# Editing a minibinder against a DUF721 domain

A proline sits inside a helix of the target, a bacterial DUF721 domain-containing protein, one turn beyond a glycine. The surrounding site is largely helical, with a stretch of strand alongside.

Target sequence: MEPIAEIIRRVLSRKGLEKGIKEAEVLGKWPQIAGTVLANHAEAVAIEKGILFLRVMDSAWRNELSLLSEELIKKINDDFGEKRVNRIHLI

Starting binder, 79 residues: SDKELLAIVKNLALGDGALNKNGYDSIIQEVSEAAENKDEKAADKAFNKVIKKSSGSDKLKYKKAKKALKKFIKIMKAQ

Computed backbone of the complex, before any changes:
């Protein structure tokens, strides 16, 4: 994604929209951070004000992710080396 | 507007994530070249290749990313 990220960085840095860029990076990297199995059961659909919205279609997976949300937030933020997500909302 | 640009960026990020998840490195390269050259037709062609082969939420993400990239190219050309 380097060329797309470069274009985005140029436009948004001139407009001071760094927070939006950082949020978009979470959406793009979610499958890599979560791994293929989790990403196929919990789809990233949006991020707003540090809240990552995941769509989960399976009630067993929804219950499991609800219990592990703090660990998942830590995993996401550790991958970026800074706080990008403060809450996960399951749809 | 700034809200519009942020929506474009987030839709592109979702599409990029889906392309990476499914191992579409050659499509990522084509999309990147289309964006760099401000070539809406090339962008359309690249995404249509994966849209045709996809189903479910991945297909939707590719459709939204295609629309977002074409709109971004139009904005960049208008400058």
């Amino acid at each position: 994604m380097e060329p797309i990220a470069e274009i985005i960085r140029r436009v948004l840095s001139r407009k001071g929209l760094e927070k939006g860029i950082k949020e978009a990076e979470v959406l793009g990297k979610w499958p890599q951070i979560a791994g293929t199995v989790l990403a196929n059961h919990a789809e990233a659909v949006a991020i707003e004000k540090g809240i990552l919205f995941l769509r989960v279609m399976d009630s067993a997976w929804r219950n499991e992710l609800s219990l592990l949300s703090e660990e998942l937030i830590k995993k996401i933020n550790d991958d970026f080396g800074e706080k990008r997500v403060n809450r996960i909302h399951l749809i | 507007s700034d809200k519009e640009l942020l929506a474009i960026v987030k839709n592109l990020a979702l599409g990029d994530g889906a392309l990476n998840k499914n191992g579409y490195d050659s499509i990522i390269q084509e999309v990147s070249e289309a964006a760099e050259n401000k070539d809406e037709k090339a962008a359309d062609k690249a995404f249509n290749k994966v849209i045709k082969k996809s189903s479910g939420s991945d297909k939707l993400k590719y459709k939204k990313a295609k629309k977002a990239l074409k709109k971004f190219i139009k904005i960049m050309k208008a400058q």

Every structure and every shift in affinity described here comes from calculation, not experiment. Edits are always to the binder, and each mutant is made from and compared with the best design so far.

## Lys10→Tyr, Ala13→Gln, Leu14→His, Gly17→Ile

This mutant underperforms the starting design in silico. The edits enlarge or change the polarity of side chains along one face of helix 1. Neither design docks convincingly, so contacts cannot explain the difference.

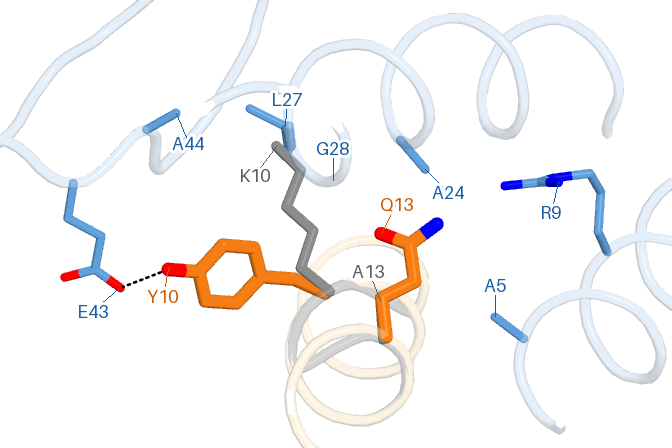
Lys10→Tyr and Ala13→Gln near target Ala24, Leu27 and Gly28, with old side chains gray, new ones orange and target residues blue. Dashes in these pictures mark polar contacts in a single prediction; a bond that most other predictions lack is treated as absent in the text.

## Lys61→Leu

Predicted affinity decreases. Helix 4 loses a positive charge and gains a hydrophobic group. The charge may matter, but no reliable pose shows a partner for it.

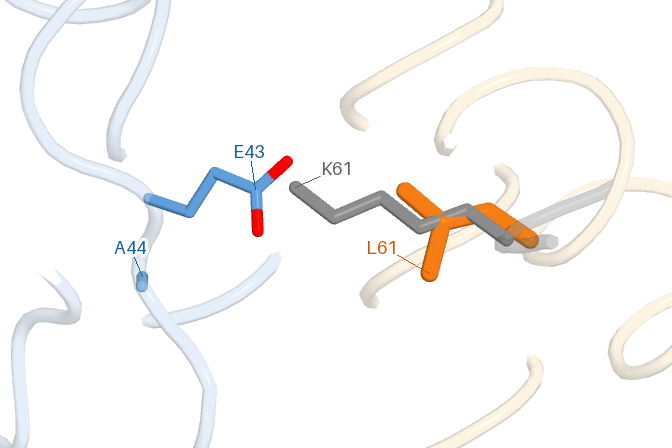
Lys61→Leu beside target Glu43 and Ala44.

## Asp2→Leu, Leu6→Val, Ile28→Gln, Ser32→Phe

Together these edits are predicted to be deleterious. They redistribute hydrophobic side chains over helices 1 and 2, and the binder's placement stays uncertain.

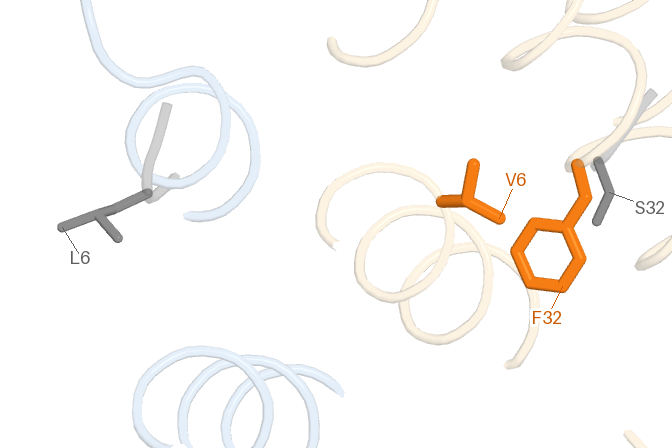
Ser32→Phe and Leu6→Val, with no target residue near enough to draw.

## Met76→Pro

This edit is expected to reduce affinity. Proline lacks the backbone NH that a helix uses for hydrogen bonding, so it may fray the end of helix 4. There is no trustworthy interface to inspect.

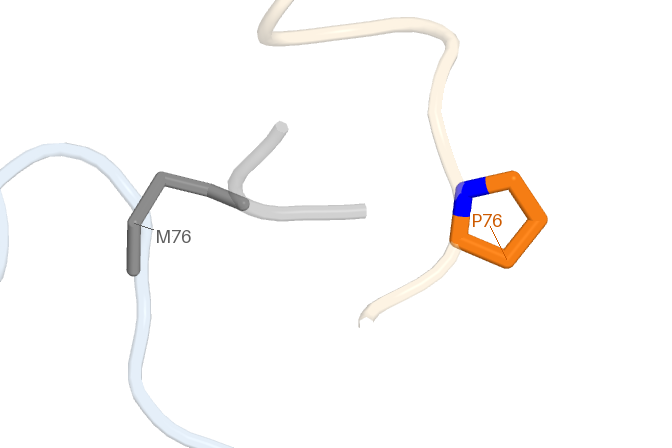
Met76→Pro, with no target residue in drawing range.

## Leu6→Ile, Lys10→Phe, Asp16→Glu, Lys61→Ser

The mutant underperforms in silico. Two conservative edits in helix 1 accompany the loss of lysines from helices 1 and 4. With docking unresolved, none can be singled out.

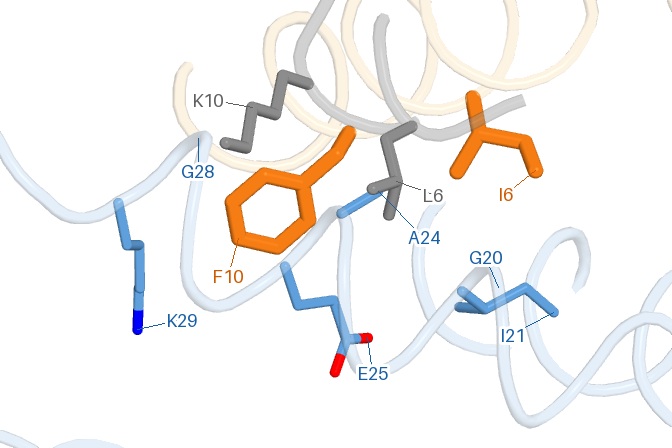
Lys10→Phe and Leu6→Ile near target Gly20, Ile21 and Ala24.

## Leu5→Lys, Leu6→Lys, Val9→Glu, Phe72→Ala

Predicted affinity falls. Helix 1 trades hydrophobic side chains for charges, and helix 4 loses an aromatic ring. Nonpolar packing may suffer, though neither model is firm enough to show it.

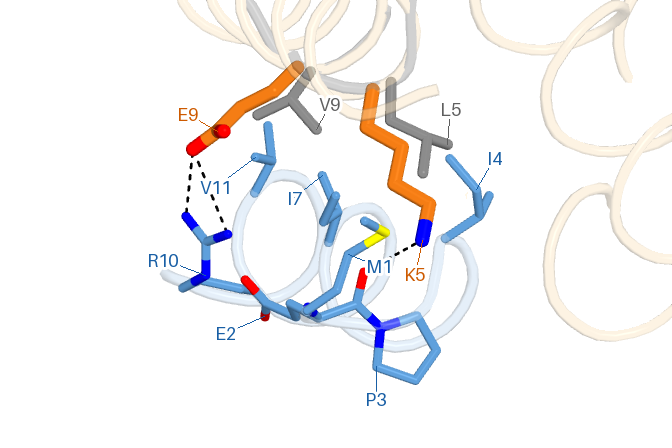
Leu5→Lys and Val9→Glu near target Ile4, Ile7 and Arg10.

## Leu5→Gln, Leu14→Lys

The pair is predicted to be deleterious. Both edits replace helix 1 leucines with polar residues that are costlier to bury, but the binding mode remains undefined.

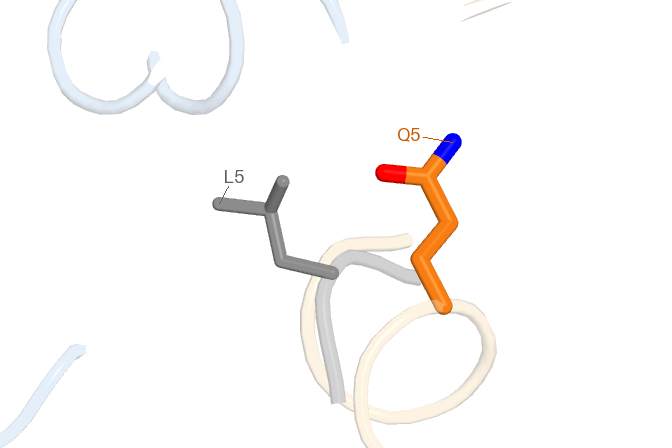
Leu5→Gln, with no target residue close enough to appear.

## Asp2→Leu, Ala13→Tyr, Glu36→Leu, Ser57→Arg

These edits are expected to reduce affinity. They remove acids from helices 1 and 2, add a ring to helix 1 and put a positive charge on helix 4. No dependable pose emerges, and the starting design remains the best so far.

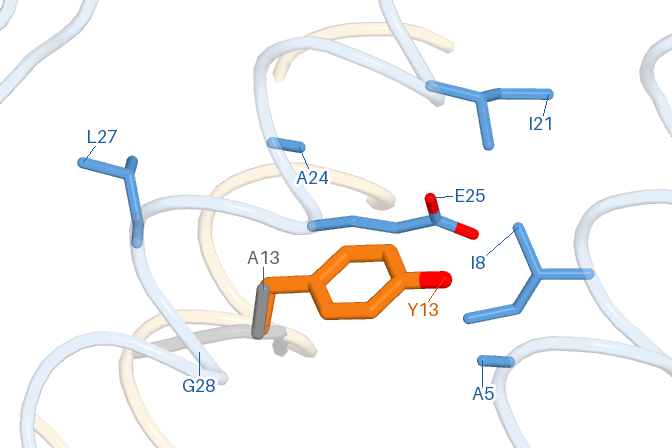
Ala13→Tyr among target Ile8, Ala24, Leu27 and Gly28.

## Ala35→Val

Predicted affinity increases, and the edit is carried forward. The binder now has a credible pose, with helix 1 lying along the target. Val35, in helix 2, only grazes target Ile7. So light a contact hardly explains the gain, and the larger side chain may instead steady the binder's own helices.

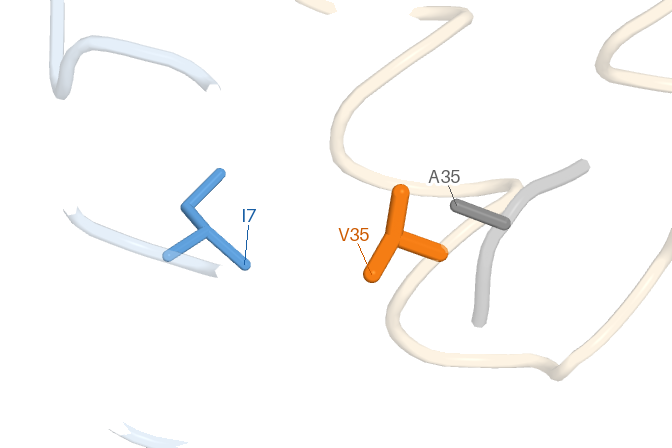
Ala35→Val next to target Ile7.

## Asp2→Glu, Leu6→Phe, Lys21→Arg, Val35→Leu

Predicted affinity drops sharply. Before the edits, Asp2 forms a salt bridge with target Arg14, Leu6 rests on target Leu17 and Gly20, and Lys21 lies against target Pro31 and Ala39. Each replacement, including Leu35, keeps the chemical class but adds size, and the pose becomes unreliable. Crowding is a plausible cause, at an unknown position.

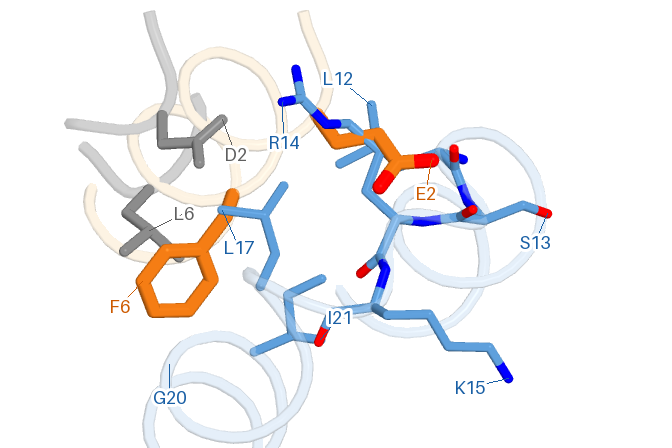
Leu6→Phe and Asp2→Glu near target Arg14, Leu17 and Gly20.

## Leu5→Phe, Leu14→Phe, Leu19→Val, Asp25→Arg

This mutant underperforms badly in silico and has no clear placement. Leu5 had packed against target Arg14 and Leu17, and Leu14 against target Leu27 and Val45. Leu19 and Asp25 had only brushed target Ile4 and Met1, respectively. Rigid rings may fit poorly where the leucines sat, but the other edits could also contribute.

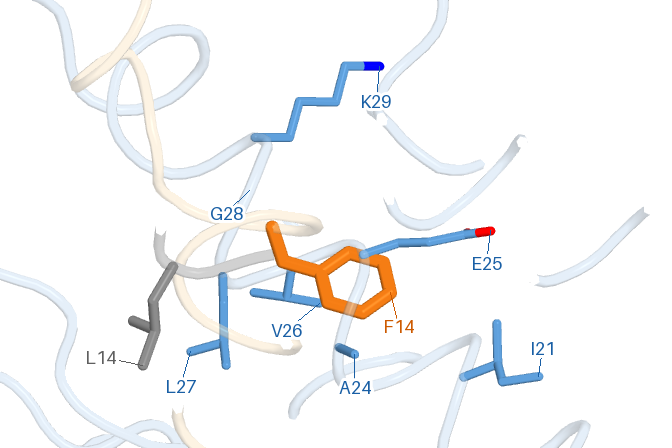
Leu14→Phe near target Ala24, Leu27 and Gly28.

## Leu5→Lys, Ala13→Trp, Gly17→Ala, Glu36→Lys

This combination is predicted to be strongly beneficial and becomes the best design so far. Where Ala13 met only target Ala24, Trp13 spreads across target Ala5, Ile8, Ala24, Glu25, Leu27 and Gly28. The target's alanines and glycine probably leave room for the broad indole ring. Ala17 settles on target Gly28 and Pro31, which Gly17 merely skimmed, and alanine also favors a helix.

Lys5 keeps leucine's contact with target Leu17 and adds Leu12, though its charge lies near target Arg14. Lys36 just reaches target Ile7. Elsewhere, Ser32 and Val35 gain packing on target Ile4 and Phe72 on target Ile7, while binder Val9, Leu12 and Asp16 lose contacts. Trp13 is the most suggestive edit, but it is not isolated, and the earlier mutant with tyrosine here underperformed.

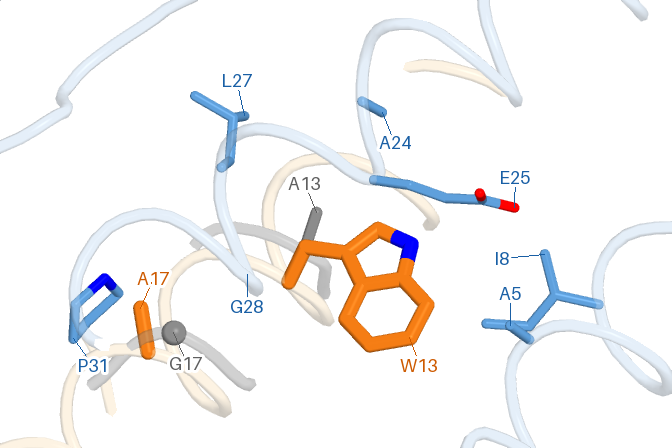
Ala13→Trp and Gly17→Ala against target Ile8, Ala24, Gly28 and Pro31.

## Asp2→Asn, Lys5→Glu, Leu6→Gln, Asp16→Ile

Predicted affinity decreases. Glu5 gains a salt bridge with target Lys15, Ile16 packs on target Met1 and Ile4, and Gln6 shifts from target Gly20 to Leu17. However, neutral Asn2 gives up the salt bridge to target Arg14. Unedited Lys10 also loses its packing on target Leu27, its hydrogen bond to the target Ile47 backbone and its salt bridge with target Glu48. These losses seem to outweigh the gains, which include new contacts from binder Val9 and Asn20.

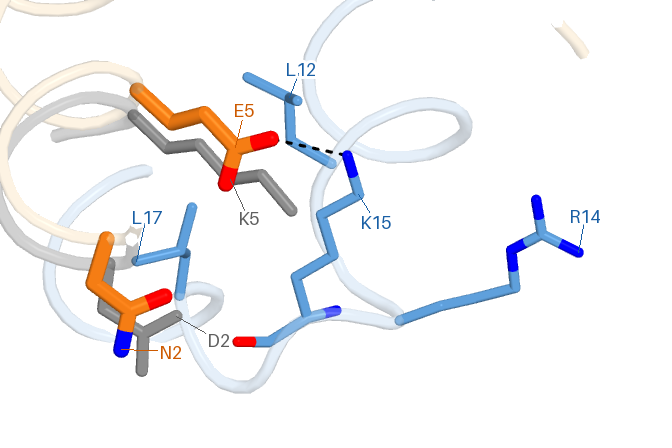
Lys5→Glu and Asp2→Asn near target Arg14, Lys15 and Leu17.

## Ala17→Phe

This edit is expected to reduce affinity greatly. Alanine's methyl group sits directly on target Gly28 and Pro31, and with phenylalanine the model no longer settles on a pose. The helices probably approach too closely here to admit a ring.

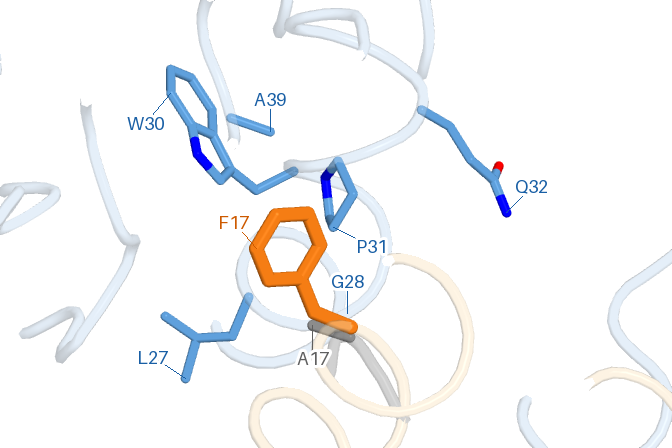
Ala17→Phe beside target Gly28, Pro31 and Gln32.

## Asp2→Trp, Lys10→Val

The pair is predicted to be highly deleterious, and the docking becomes uncertain. Tryptophan cannot replace the salt bridge from Asp2 to target Arg14. Valine has neither the reach nor the amine that Lys10 offers target Ile47 and Glu48. Either loss could be responsible.

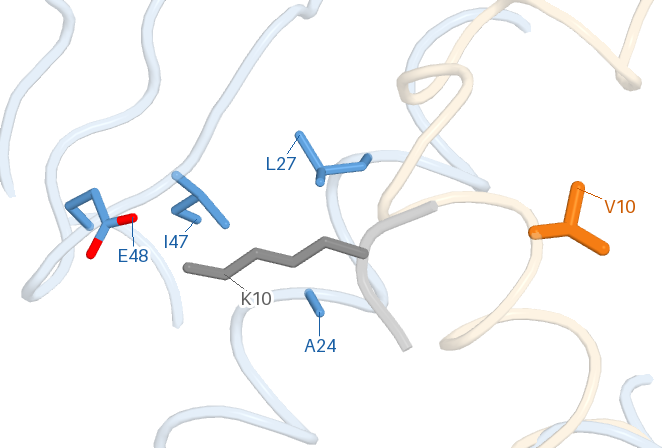
Lys10→Val near target Leu27, Ile47 and Glu48.

## Lys21→Ala

The mutant underperforms by a wide margin in silico, with no convincing pose. Lys21, in helix 1, makes only glancing contact with target Ala39 and Asn40, too little to explain the result. Its length or charge may matter in ways the contacts miss.

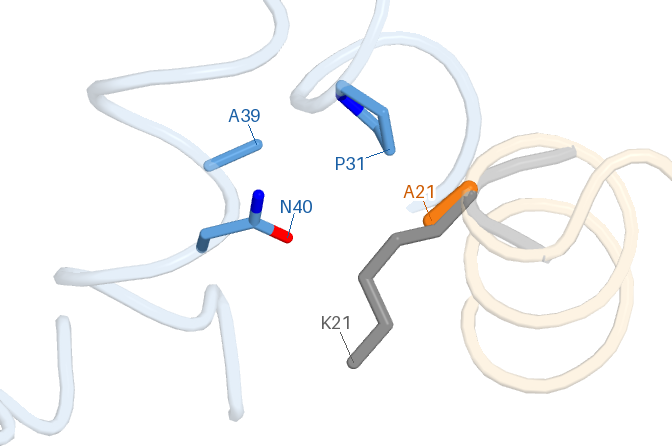
Lys21→Ala near target Pro31, Ala39 and Asn40.

## Asp16→Val, Ala65→Gly

Predicted affinity increases markedly, and both edits are kept. Asp16 hardly reached target Gly28, whereas Val16 packs on target Met1, a suitable hydrophobic partner. Trp13 gains target Ile4 as Val35 loses it, and Asn20 and Lys21 close onto target Pro31. Position 65, in helix 4, makes no lasting target contact with either residue. Valine is the easier edit to rationalize, but it is not tested alone, and the similar Ile16 appeared in an underperforming mutant.

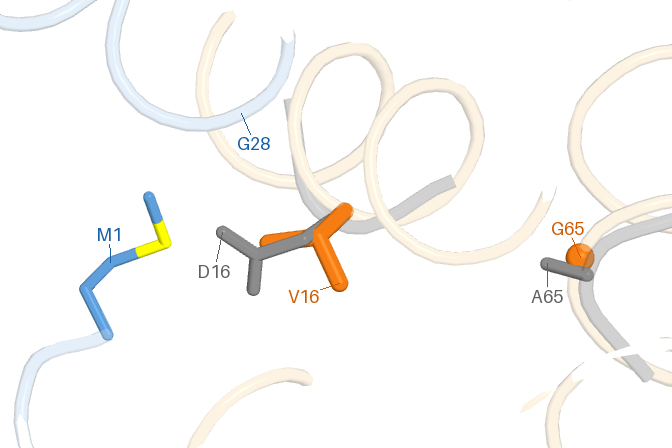
Asp16→Val and Ala65→Gly, with target Met1 and Gly28.

## The resulting design

The best design overall carries Leu5→Lys, Ala13→Trp, Asp16→Val, Gly17→Ala, Ala35→Val, Glu36→Lys and Ala65→Gly. It far outperforms the start in silico, and its interface is modelled with confidence.

Final sequence: SDKEKLAIVKNLWLGVAALNKNGYDSIIQEVSEAVKNKDEKAADKAFNKVIKKSSGSDKLKYKKGKKALKKFIKIMKAQ

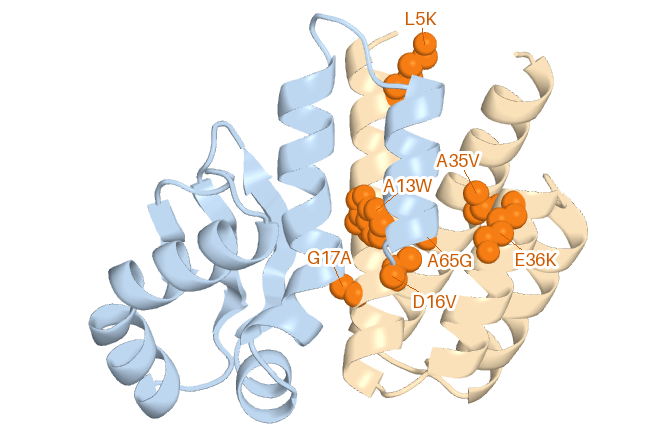
The whole final complex, with the target pale blue, the binder pale orange and side chains that differ from the start as orange spheres.

## What this target wants

The predictions favor a binder whose first helix carries most of the interface. At its center, Trp13 covers the surface around target Ile8, Ala24 and Gly28, while a small Ala17 fits against target Gly28 and Pro31. Aliphatic side chains at binder positions 6, 9, 14 and 16 meet target Ile21, Ile8, Leu27 and Met1, respectively. Val35, Phe72, Ile75 and Met76 together cover the hydrophobic patch of target Ile7, Ile8, Val11 and Leu12.

Around this core, the models favor complementary charges: binder Asp2 with target Arg14, Lys10 with target Glu48, and Lys61 with target Glu43. Binder Lys21 is also worth retaining, lying against target Pro31 and Ala39.

Single edits argue against a bulky ring at 17 and alanine at 21 and, with less structural support, against leucine at 61 and proline at 76. Every mutant that replaces Asp2, Leu6, Lys10 or Leu14 also underperforms in silico, though always with other edits present.